The target was L-rhamnose mutarotase from Mangrovimonas, an enzyme that interconverts the alpha and beta forms of L-rhamnose.

Target sequence: MTYCFTLDLQPDPELIAEYEHWHSPQKIKPEIVAGLRNIGIEDMQIFRWNTRMCMVVTVPDGFNWEAQMAKLAEMPGQREWELLMDAYQQRLTNGEDKWLEMTPIFKLTDC

Starting binder, 69 residues: MSLQERLEALEEIVKEMKREEPNPIADSILELISFAKKRKNPEILERFIRTIIQLIEELREKMRRRRRQ

Predicted complex (target, then binder):
Amino acid sequence: MTYCFTLDLQPDPELIAEYEHWHSPQKIKPEIVAGLRNIGIEDMQIFRWNTRMCMVVTVPDGFNWEAQMAKLAEMPGQREWELLMDAYQQRLTNGEDKWLEMTPIFKLTDC
Amino acid sequence: MSLQERLEALEEIVKEMKREEPNPIADSILELISFAKKRKNPEILERFIRTIIQLIEELREKMRRRRRQ
Repeated sequence: MTYCFTLDLQPDPELIAEYEHWHSPQKIKPEIVAGLRNIGIEDMQIFRWNTRMCMVVTVPDGFNWEAQMAKLAEMPGQREWELLMDAYQQRLTNGEDKWLEMTPIFKLTDC
Repeated sequence: MSLQERLEALEEIVKEMKREEPNPIADSILELISFAKKRKNPEILERFIRTIIQLIEELREKMRRRRRQ
């Protein structure tokens, strides 16, 4: 199952470059990667155009999204990572969720 | 105290915390401080200072918990 989420970055080229630096394979914290794998995420890619991001996540069929995200939130390093990311991100709403799920509007394999 | 002087003070705090107990969080905070020192926009700098303070508080709490055990 594939999901897409969106979130914006602060509109500053240096902040955008630093955000990407934190996500580079050489810099990404191993405990963040370990947490994502531990809760059963199969793949995660983040794309950016200007200040807008799209996060594409692949999970197994029957993945319990709510339960597994709650588990991730308590794993080592996750809270510190979210605080660090807050410096670069621009929330789209005033809600608690930073990443907002995008509505799928077309899937070729349904045709 | 200027925003740059606040960054220098926060950096010294984190360096001392790192000397007491090595921690990957302290390394990340020091790198964030390094980036913040390059900021010219005071609103962005203030945002970074708030984040750095929150991260230091998280690190202090972790260090306190470990010492109680």

The site was largely helical. One stretch of the target contributed Glu14, Leu15, Glu18, His21 and Trp22, and another contributed Arg79, Glu80, Leu83, Leu84, Asp86, Ala87 and Tyr88. Neighbouring loops added Gln10, Asp12, Lys27, Lys29 and Gln89. The minibinder met this surface with its second and third helices and the loop between them.

All structures and outcomes here were computed, not measured. Each candidate carried one or two substitutions in the binder and was compared with the design it was made from, the best up to that point, called the reference.

## Candidate 1: position 48

Tryptophan was put in place of Phe48, which rested on the target's Leu15, Ala87 and Tyr88 from the third helix. With this substitution, the binder was predicted to hold the target less firmly. No reliable bound structure emerged, but the larger indole ring plausibly overfilled a space that suited phenylalanine.

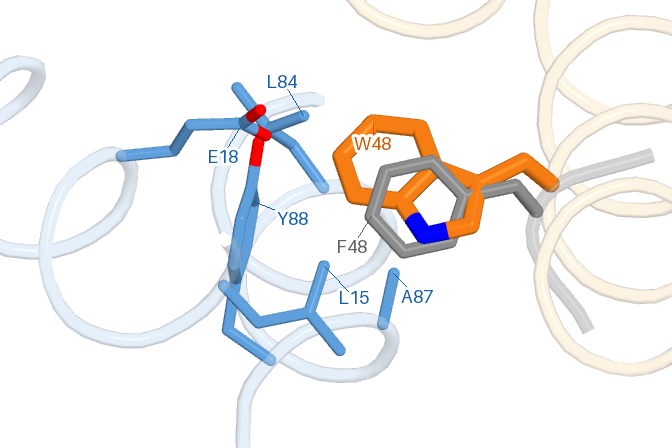
Tryptophan (orange) in place of the binder's Phe48 (gray), with the target's Leu15, Glu18, Leu84, Ala87 and Tyr88 in blue. Dashes in these pictures mark polar contacts in a single prediction; only those that persist from model to model count as bonds in the text.

## Candidate 2: position 38

This candidate had isoleucine in place of Lys38, a second-helix residue with no consistent partner on the target. The modelled interaction was essentially preserved, and the reference stood. Ile38 only grazed the target's Glu14, while the binder's Phe35 lost contact with the target's His21. Position 38 probably lay too far out to matter much.

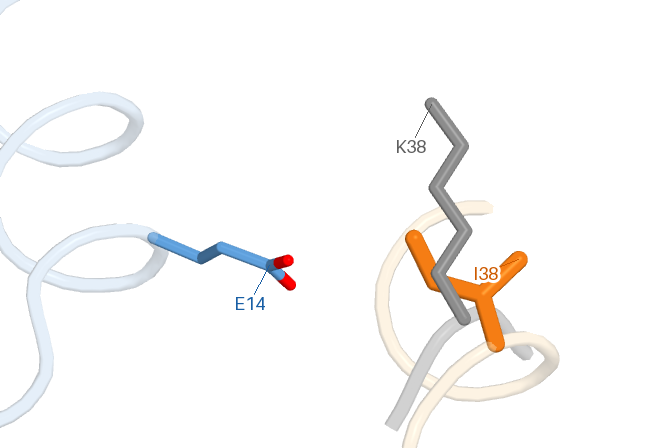
Isoleucine in place of Lys38, near the target's Glu14.

## Candidate 3: positions 31 and 55

Leucine in place of Glu31 came with proline in place of Leu55. On the target, Glu31 had hydrogen-bonded to His21, leaned on Trp22 and formed a salt bridge with Lys27, while Leu55 had touched Glu80 and Leu83. The complex was expected to be looser than with the reference, and its geometry was uncertain. Leucine could not make glutamate's polar contacts, and proline may have distorted the third helix, but the two effects could not be separated.

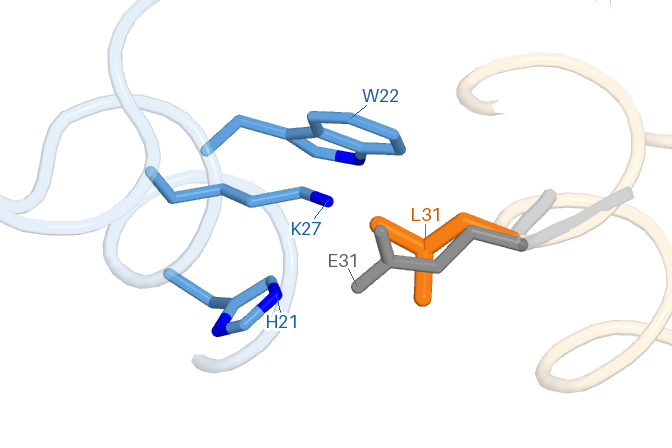
Leucine in place of Glu31, overlaid on the reference's pose, with the target's His21, Trp22 and Lys27.

## Candidate 4: position 39

Valine went in place of Arg39, a loop residue that formed salt bridges with the target's Glu14 and Glu18 and lay against its Leu15. The substitution seemed unfavorable to predicted binding. The binder could not be placed with confidence, but a short, neutral side chain presumably left both acidic residues without their partner.

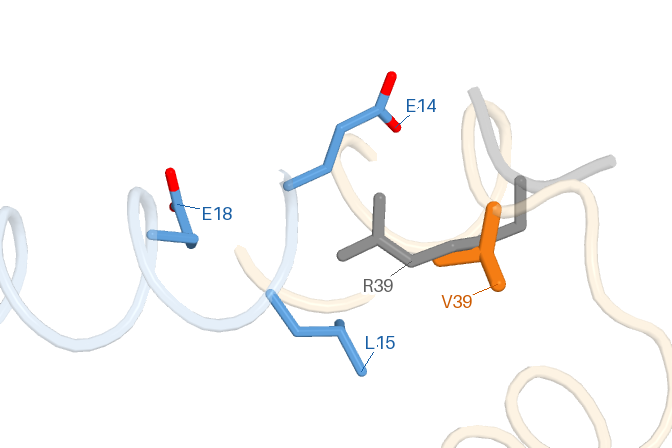
Valine in place of Arg39, with the target's Glu14, Leu15 and Glu18.

## Candidate 5: position 35

Aspartate was tried in place of Phe35, whose ring reached from the second helix to the target's Glu18, His21 and Trp22. Next to the reference, this variant was computed to bind worse. Its contacts could not be assigned. Aspartate likely gave up the aromatic packing and also brought a negative charge toward the target's Glu18.

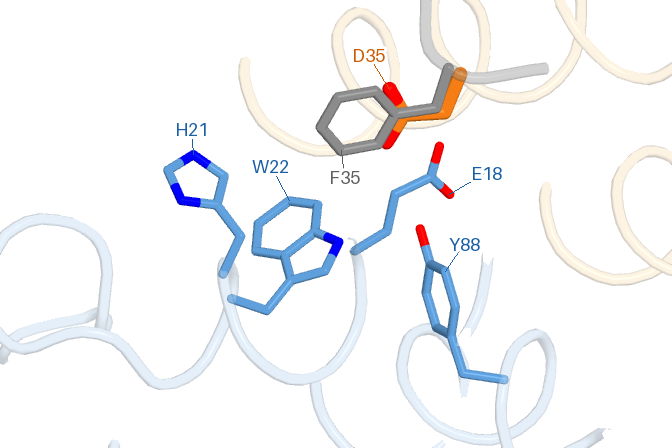
Aspartate in place of Phe35, with the target's Glu18, His21, Trp22 and Tyr88.

## Candidate 6: position 55

Tyrosine stood in place of Leu55, which sat against the target's Glu80 and Leu83. Following this substitution, the binder was predicted to bind more weakly. No dependable arrangement of the complex was found. A long, rigid ring with a polar tip may have fitted poorly where the compact leucine had been.

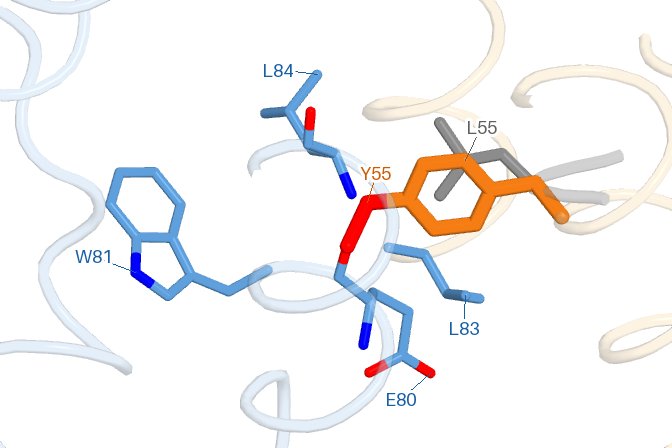
Tyrosine in place of Leu55, with the target's Glu80, Trp81, Leu83 and Leu84.

## Candidate 7: positions 28 and 58

Threonine in place of Ser28 was paired with valine in place of Glu58. Ser28, in the second helix, had hydrogen-bonded to the target's Lys29. Glu58, in the third, had touched the target's Arg79 and Leu83, forming a salt bridge with the arginine but sitting near the like-charged Glu80. With both substitutions, the modelled binder held the target far more firmly, and it became the reference.

Thr28 kept the hydrogen bond and added packing against the target's Trp22 and Lys29, while Val58 rested on its Arg79 and Glu80. The binder's Glu61 now paired with the target's Arg79 and its Arg47 reached the target's Gln10, though its Arg39 left the target's Leu15. Threonine's extra methyl group and the relief of charge repulsion could each have helped; neither was tested alone.

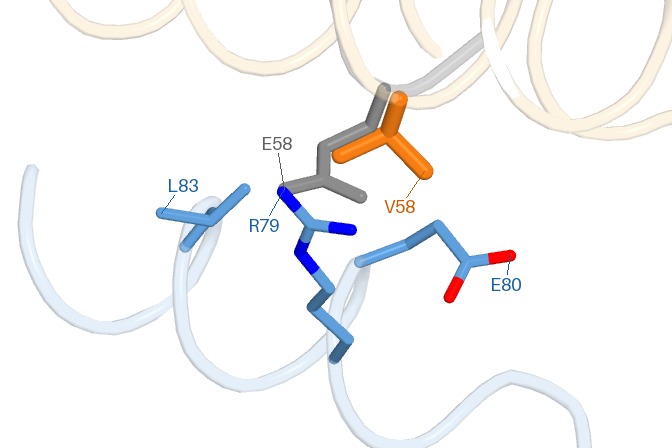
Valine in place of Glu58, with the target's Arg79, Glu80 and Leu83.

## Candidate 8: position 28

Tyrosine was put in place of Thr28, which touched the target's Trp22 and Lys29 and hydrogen-bonded to the latter. In this variant, the predicted interaction was weakened. Tyr28 touched both residues and the target's Leu84 but made no hydrogen bond, and the binder's Arg47 lost the target's Gln10. The bulky ring may have shifted the binder enough to outweigh the added contact.

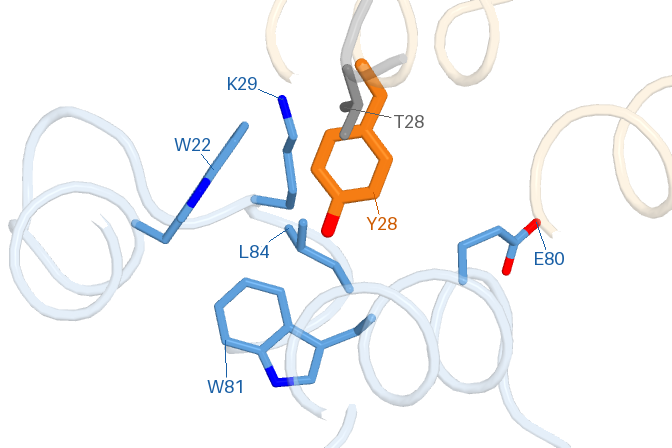
Tyrosine in place of Thr28, with the target's Trp22, Lys29 and Leu84.

## Candidate 9: position 31

This candidate had lysine in place of Glu31, the second-helix partner of the target's His21, Trp22 and Lys27. The complex was expected to be far looser than with the reference. Lys31 still touched Trp22, but the hydrogen bond and salt bridge were gone, and the binder's Thr28 came away from that tryptophan. Turning attraction to the target's Lys27 into repulsion was the likely main cost.

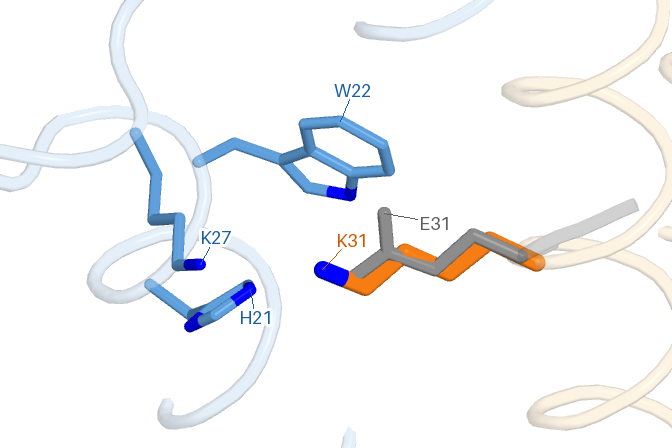
Lysine in place of Glu31, with the target's His21, Trp22 and Lys27.

## Candidate 10: positions 51 and 58

Asparagine in place of Thr51 accompanied tyrosine in place of Val58, both in the third helix. Thr51 had touched the target's Ala87, and Val58 its Arg79 and Glu80. In the prediction, the pair seemed strongly unfavorable to binding.

Both new residues kept those contacts. Asn51 also hydrogen-bonded to the backbone of the target's Leu83, while Tyr58 touched that leucine and hydrogen-bonded to Glu80. On the binder's second helix, however, Thr28 lost the target's Trp22, and Glu31 and Phe35 both lost its His21. Local gains on one helix apparently unseated the other, though either substitution could have been responsible.

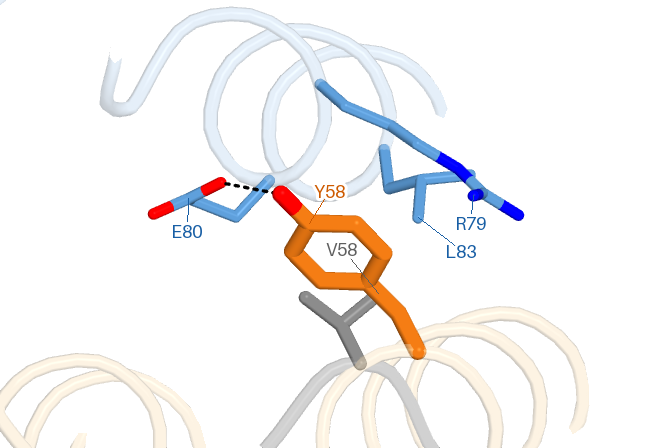
Tyrosine in place of Val58, with the target's Arg79, Glu80 and Leu83.

## Candidate 11: position 31

Glutamine went in place of Glu31, which engaged the target's His21, Trp22 and Lys27. Next to the reference, the variant was predicted to bind worse. Gln31 retained only the packing against Trp22. Because glutamine is nearly the same shape as glutamate, the result pointed to the negative charge, whose removal cost less than its reversal had.

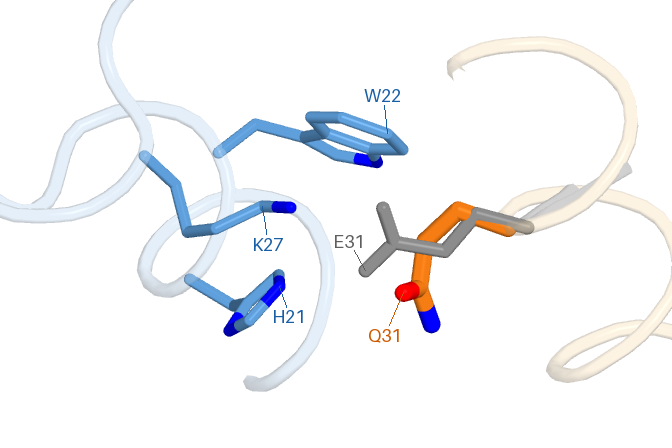
Glutamine in place of Glu31, with the target's His21, Trp22 and Lys27.

## Candidate 12: position 47

Methionine was tried in place of Arg47, a third-helix residue lying against the target's Gln10 and Ala87. Following the substitution, the modelled binder bound more weakly. Met47 kept both contacts, so packing did not explain the loss. One possibility was that methionine could not donate the hydrogen bonds to the target's backbone that arginine had made in the starting design.

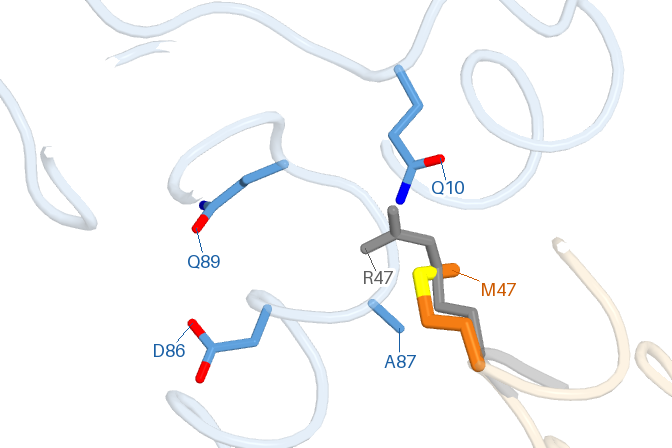
Methionine in place of Arg47, with the target's Gln10, Asp86, Ala87 and Gln89.

## Candidate 13: position 60

Glutamate stood in place of Arg60, a third-helix residue without a lasting target contact. With it, the binder was computed to hold the target about as firmly, and the reference was retained. Glu60 found no partner either, which probably explained why reversing the charge mattered so little.

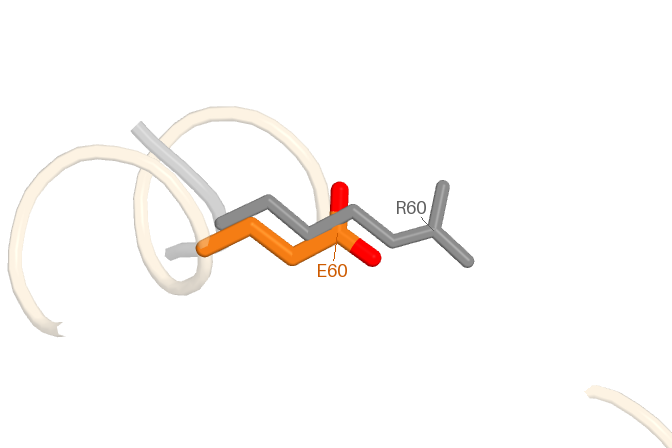
Glutamate in place of Arg60, with no target residue near enough to show.

## Candidate 14: position 25

Leucine was put in place of Ile25, which touched the target's Glu80 from the second helix. In this variant, the predicted interaction was strengthened, making it the new reference. Leu25 touched the same residue, so the contacts offered no explanation. Leucine's greater preference for helices, or a subtly better fit, may have contributed.

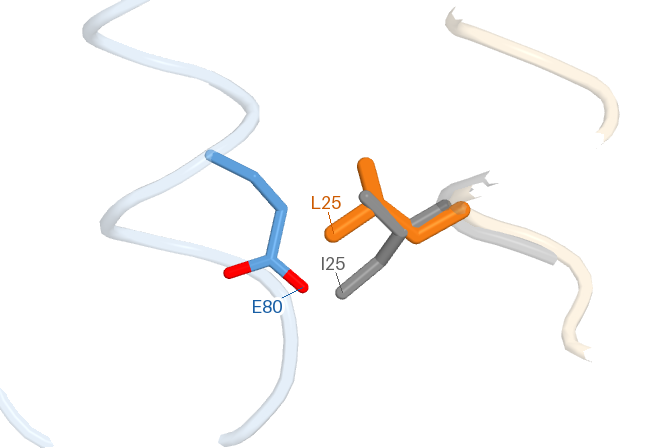
Leucine in place of Ile25, beside the target's Glu80.

## Candidate 15: position 55

This candidate had arginine in place of Leu55, the neighbour of the target's Glu80 and Leu83. The complex was expected to be far looser than with the reference. No trustworthy bound structure resulted. Despite the nearby acid, enclosing a long, charged side chain where leucine had packed was probably costly.

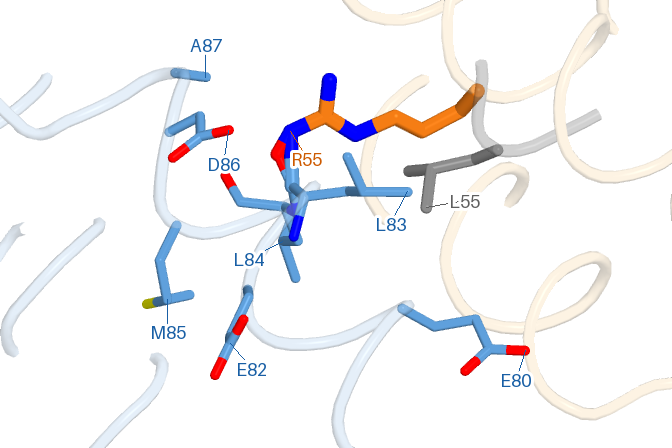
Arginine in place of Leu55, with target residues including Glu80, Leu83, Leu84 and Ala87.

## Candidate 16: position 36

Methionine went in place of Ala36, a second-helix residue that made no regular contact with the target. The substitution seemed favorable to computed binding and was carried into the reference. Met36 only brushed the target's Leu15 and Glu18, but the binder's Arg39 gained a salt bridge with the target's Asp12 and packing against its Glu14. The benefit may have been partly indirect, through better positioning of that arginine.

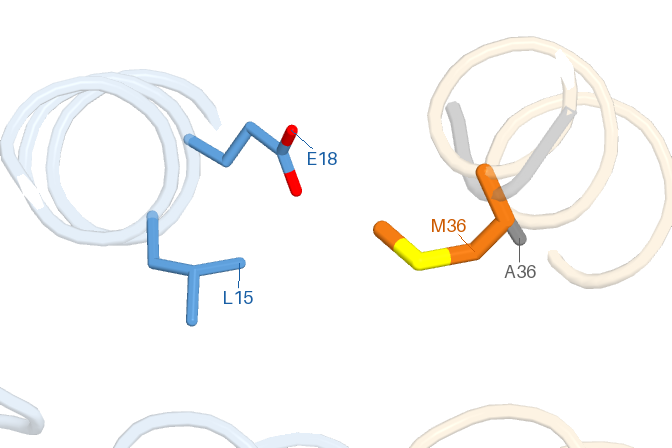
Methionine in place of Ala36, with the target's Leu15 and Glu18.

## Candidate 17: positions 28 and 54

Methionine was placed at two positions, in place of Thr28 and of Gln54. Thr28 had contacted the target's Trp22 and Lys29, and Gln54, in the third helix, its Leu83. Next to the reference, the variant was predicted to bind about equally well, and it was not adopted. Met28 kept the target's Trp22 and traded Lys29, hydrogen bond included, for Leu84, while Met54 stayed on Leu83. Flexible nonpolar packing may have offset the lost bond, or the two substitutions may have cancelled.

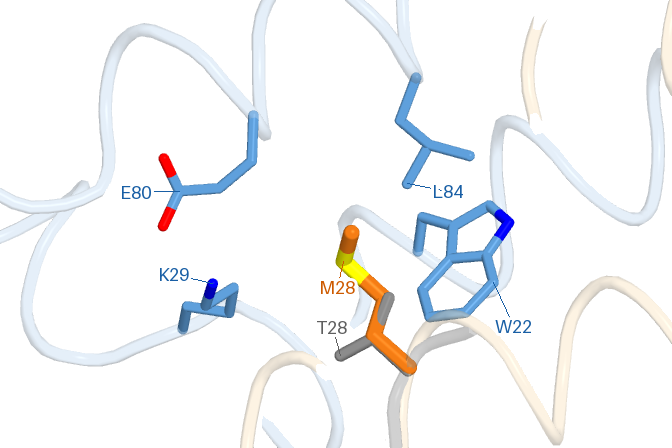
Methionine in place of Thr28, with the target's Trp22, Lys29, Glu80 and Leu84.

## Candidate 18: position 55

Lysine was tried in place of Leu55, which still lay against the target's Glu80 and Leu83. Following this substitution, the binder was expected to bind far more weakly. Its position on the target was unresolved. As with arginine, a charged group seemed ill suited to a spot that called for nonpolar packing.

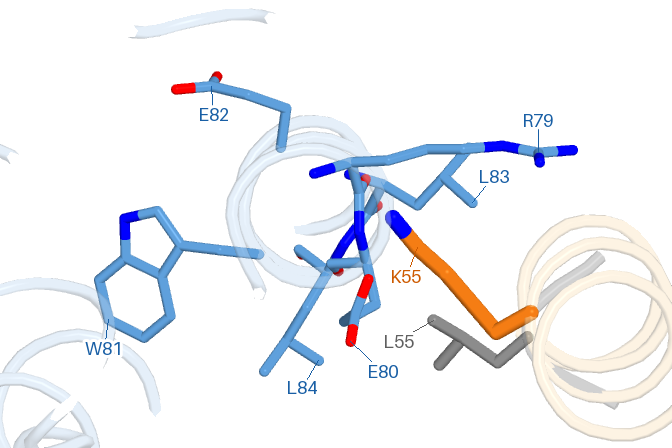
Lysine in place of Leu55, overlaid on the reference's pose, with target residues including Glu80, Leu83 and Leu84.

## Candidate 19: position 47

Phenylalanine stood in place of Arg47, which touched the target's Gln10 and Ala87 and hydrogen-bonded to the backbone of its Asp86, Ala87 and Gln89. With this substitution, the modelled binder held the target less firmly. Phe47 kept only the packing on Ala87. Like methionine, it lacked side-chain hydrogen-bond donors, a plausible reason for both losses.

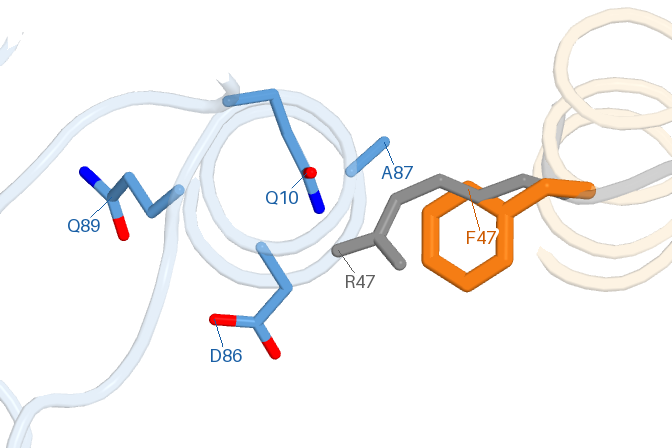
Phenylalanine in place of Arg47, with the target's Gln10, Asp86, Ala87 and Gln89.

## The resulting design

The best design was candidate 16, with leucine in place of Ile25, threonine in place of Ser28, methionine in place of Ala36 and valine in place of Glu58. It was predicted to bind far better than the start, and its interface was modelled with confidence.

Final sequence: MSLQERLEALEEIVKEMKREEPNPLADTILELISFMKKRKNPEILERFIRTIIQLIEVLREKMRRRRRQ

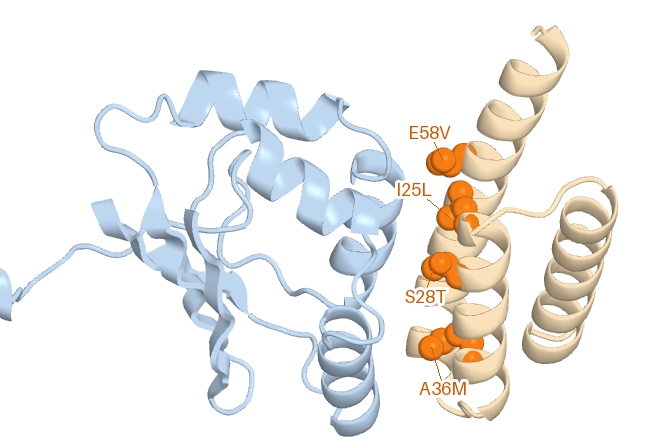
The final complex, with the target pale blue, the binder pale orange and the side chains changed from the start as orange spheres.

The predictions favored a nonpolar centre of well-matched size on the binder: Phe35 against the target's His21 and Trp22, Phe48 against its Leu15, Ala87 and Tyr88, and Leu55 against its Glu80 and Leu83. Around this they favored specific polar partners: Glu31 for the target's His21 and Lys27, Arg39 for its Asp12, Glu14 and Glu18, and Arg47 for its backbone around Ala87. The binder's Leu32 on the target's Leu84, and its Glu61 and Lys62 opposite the target's Arg79 and Glu80, also lay in the interface but were never varied.

Predicted gains came from modest additions or reshaping of nonpolar surface, namely Leu25, Met36 and the pairing of Thr28 with Val58. The predictions argued against charged residues at binder positions 35 and 55, against losing the charged side chains at 31, 39 and 47, and against bulkier aromatic replacements at 28, 48 and 55.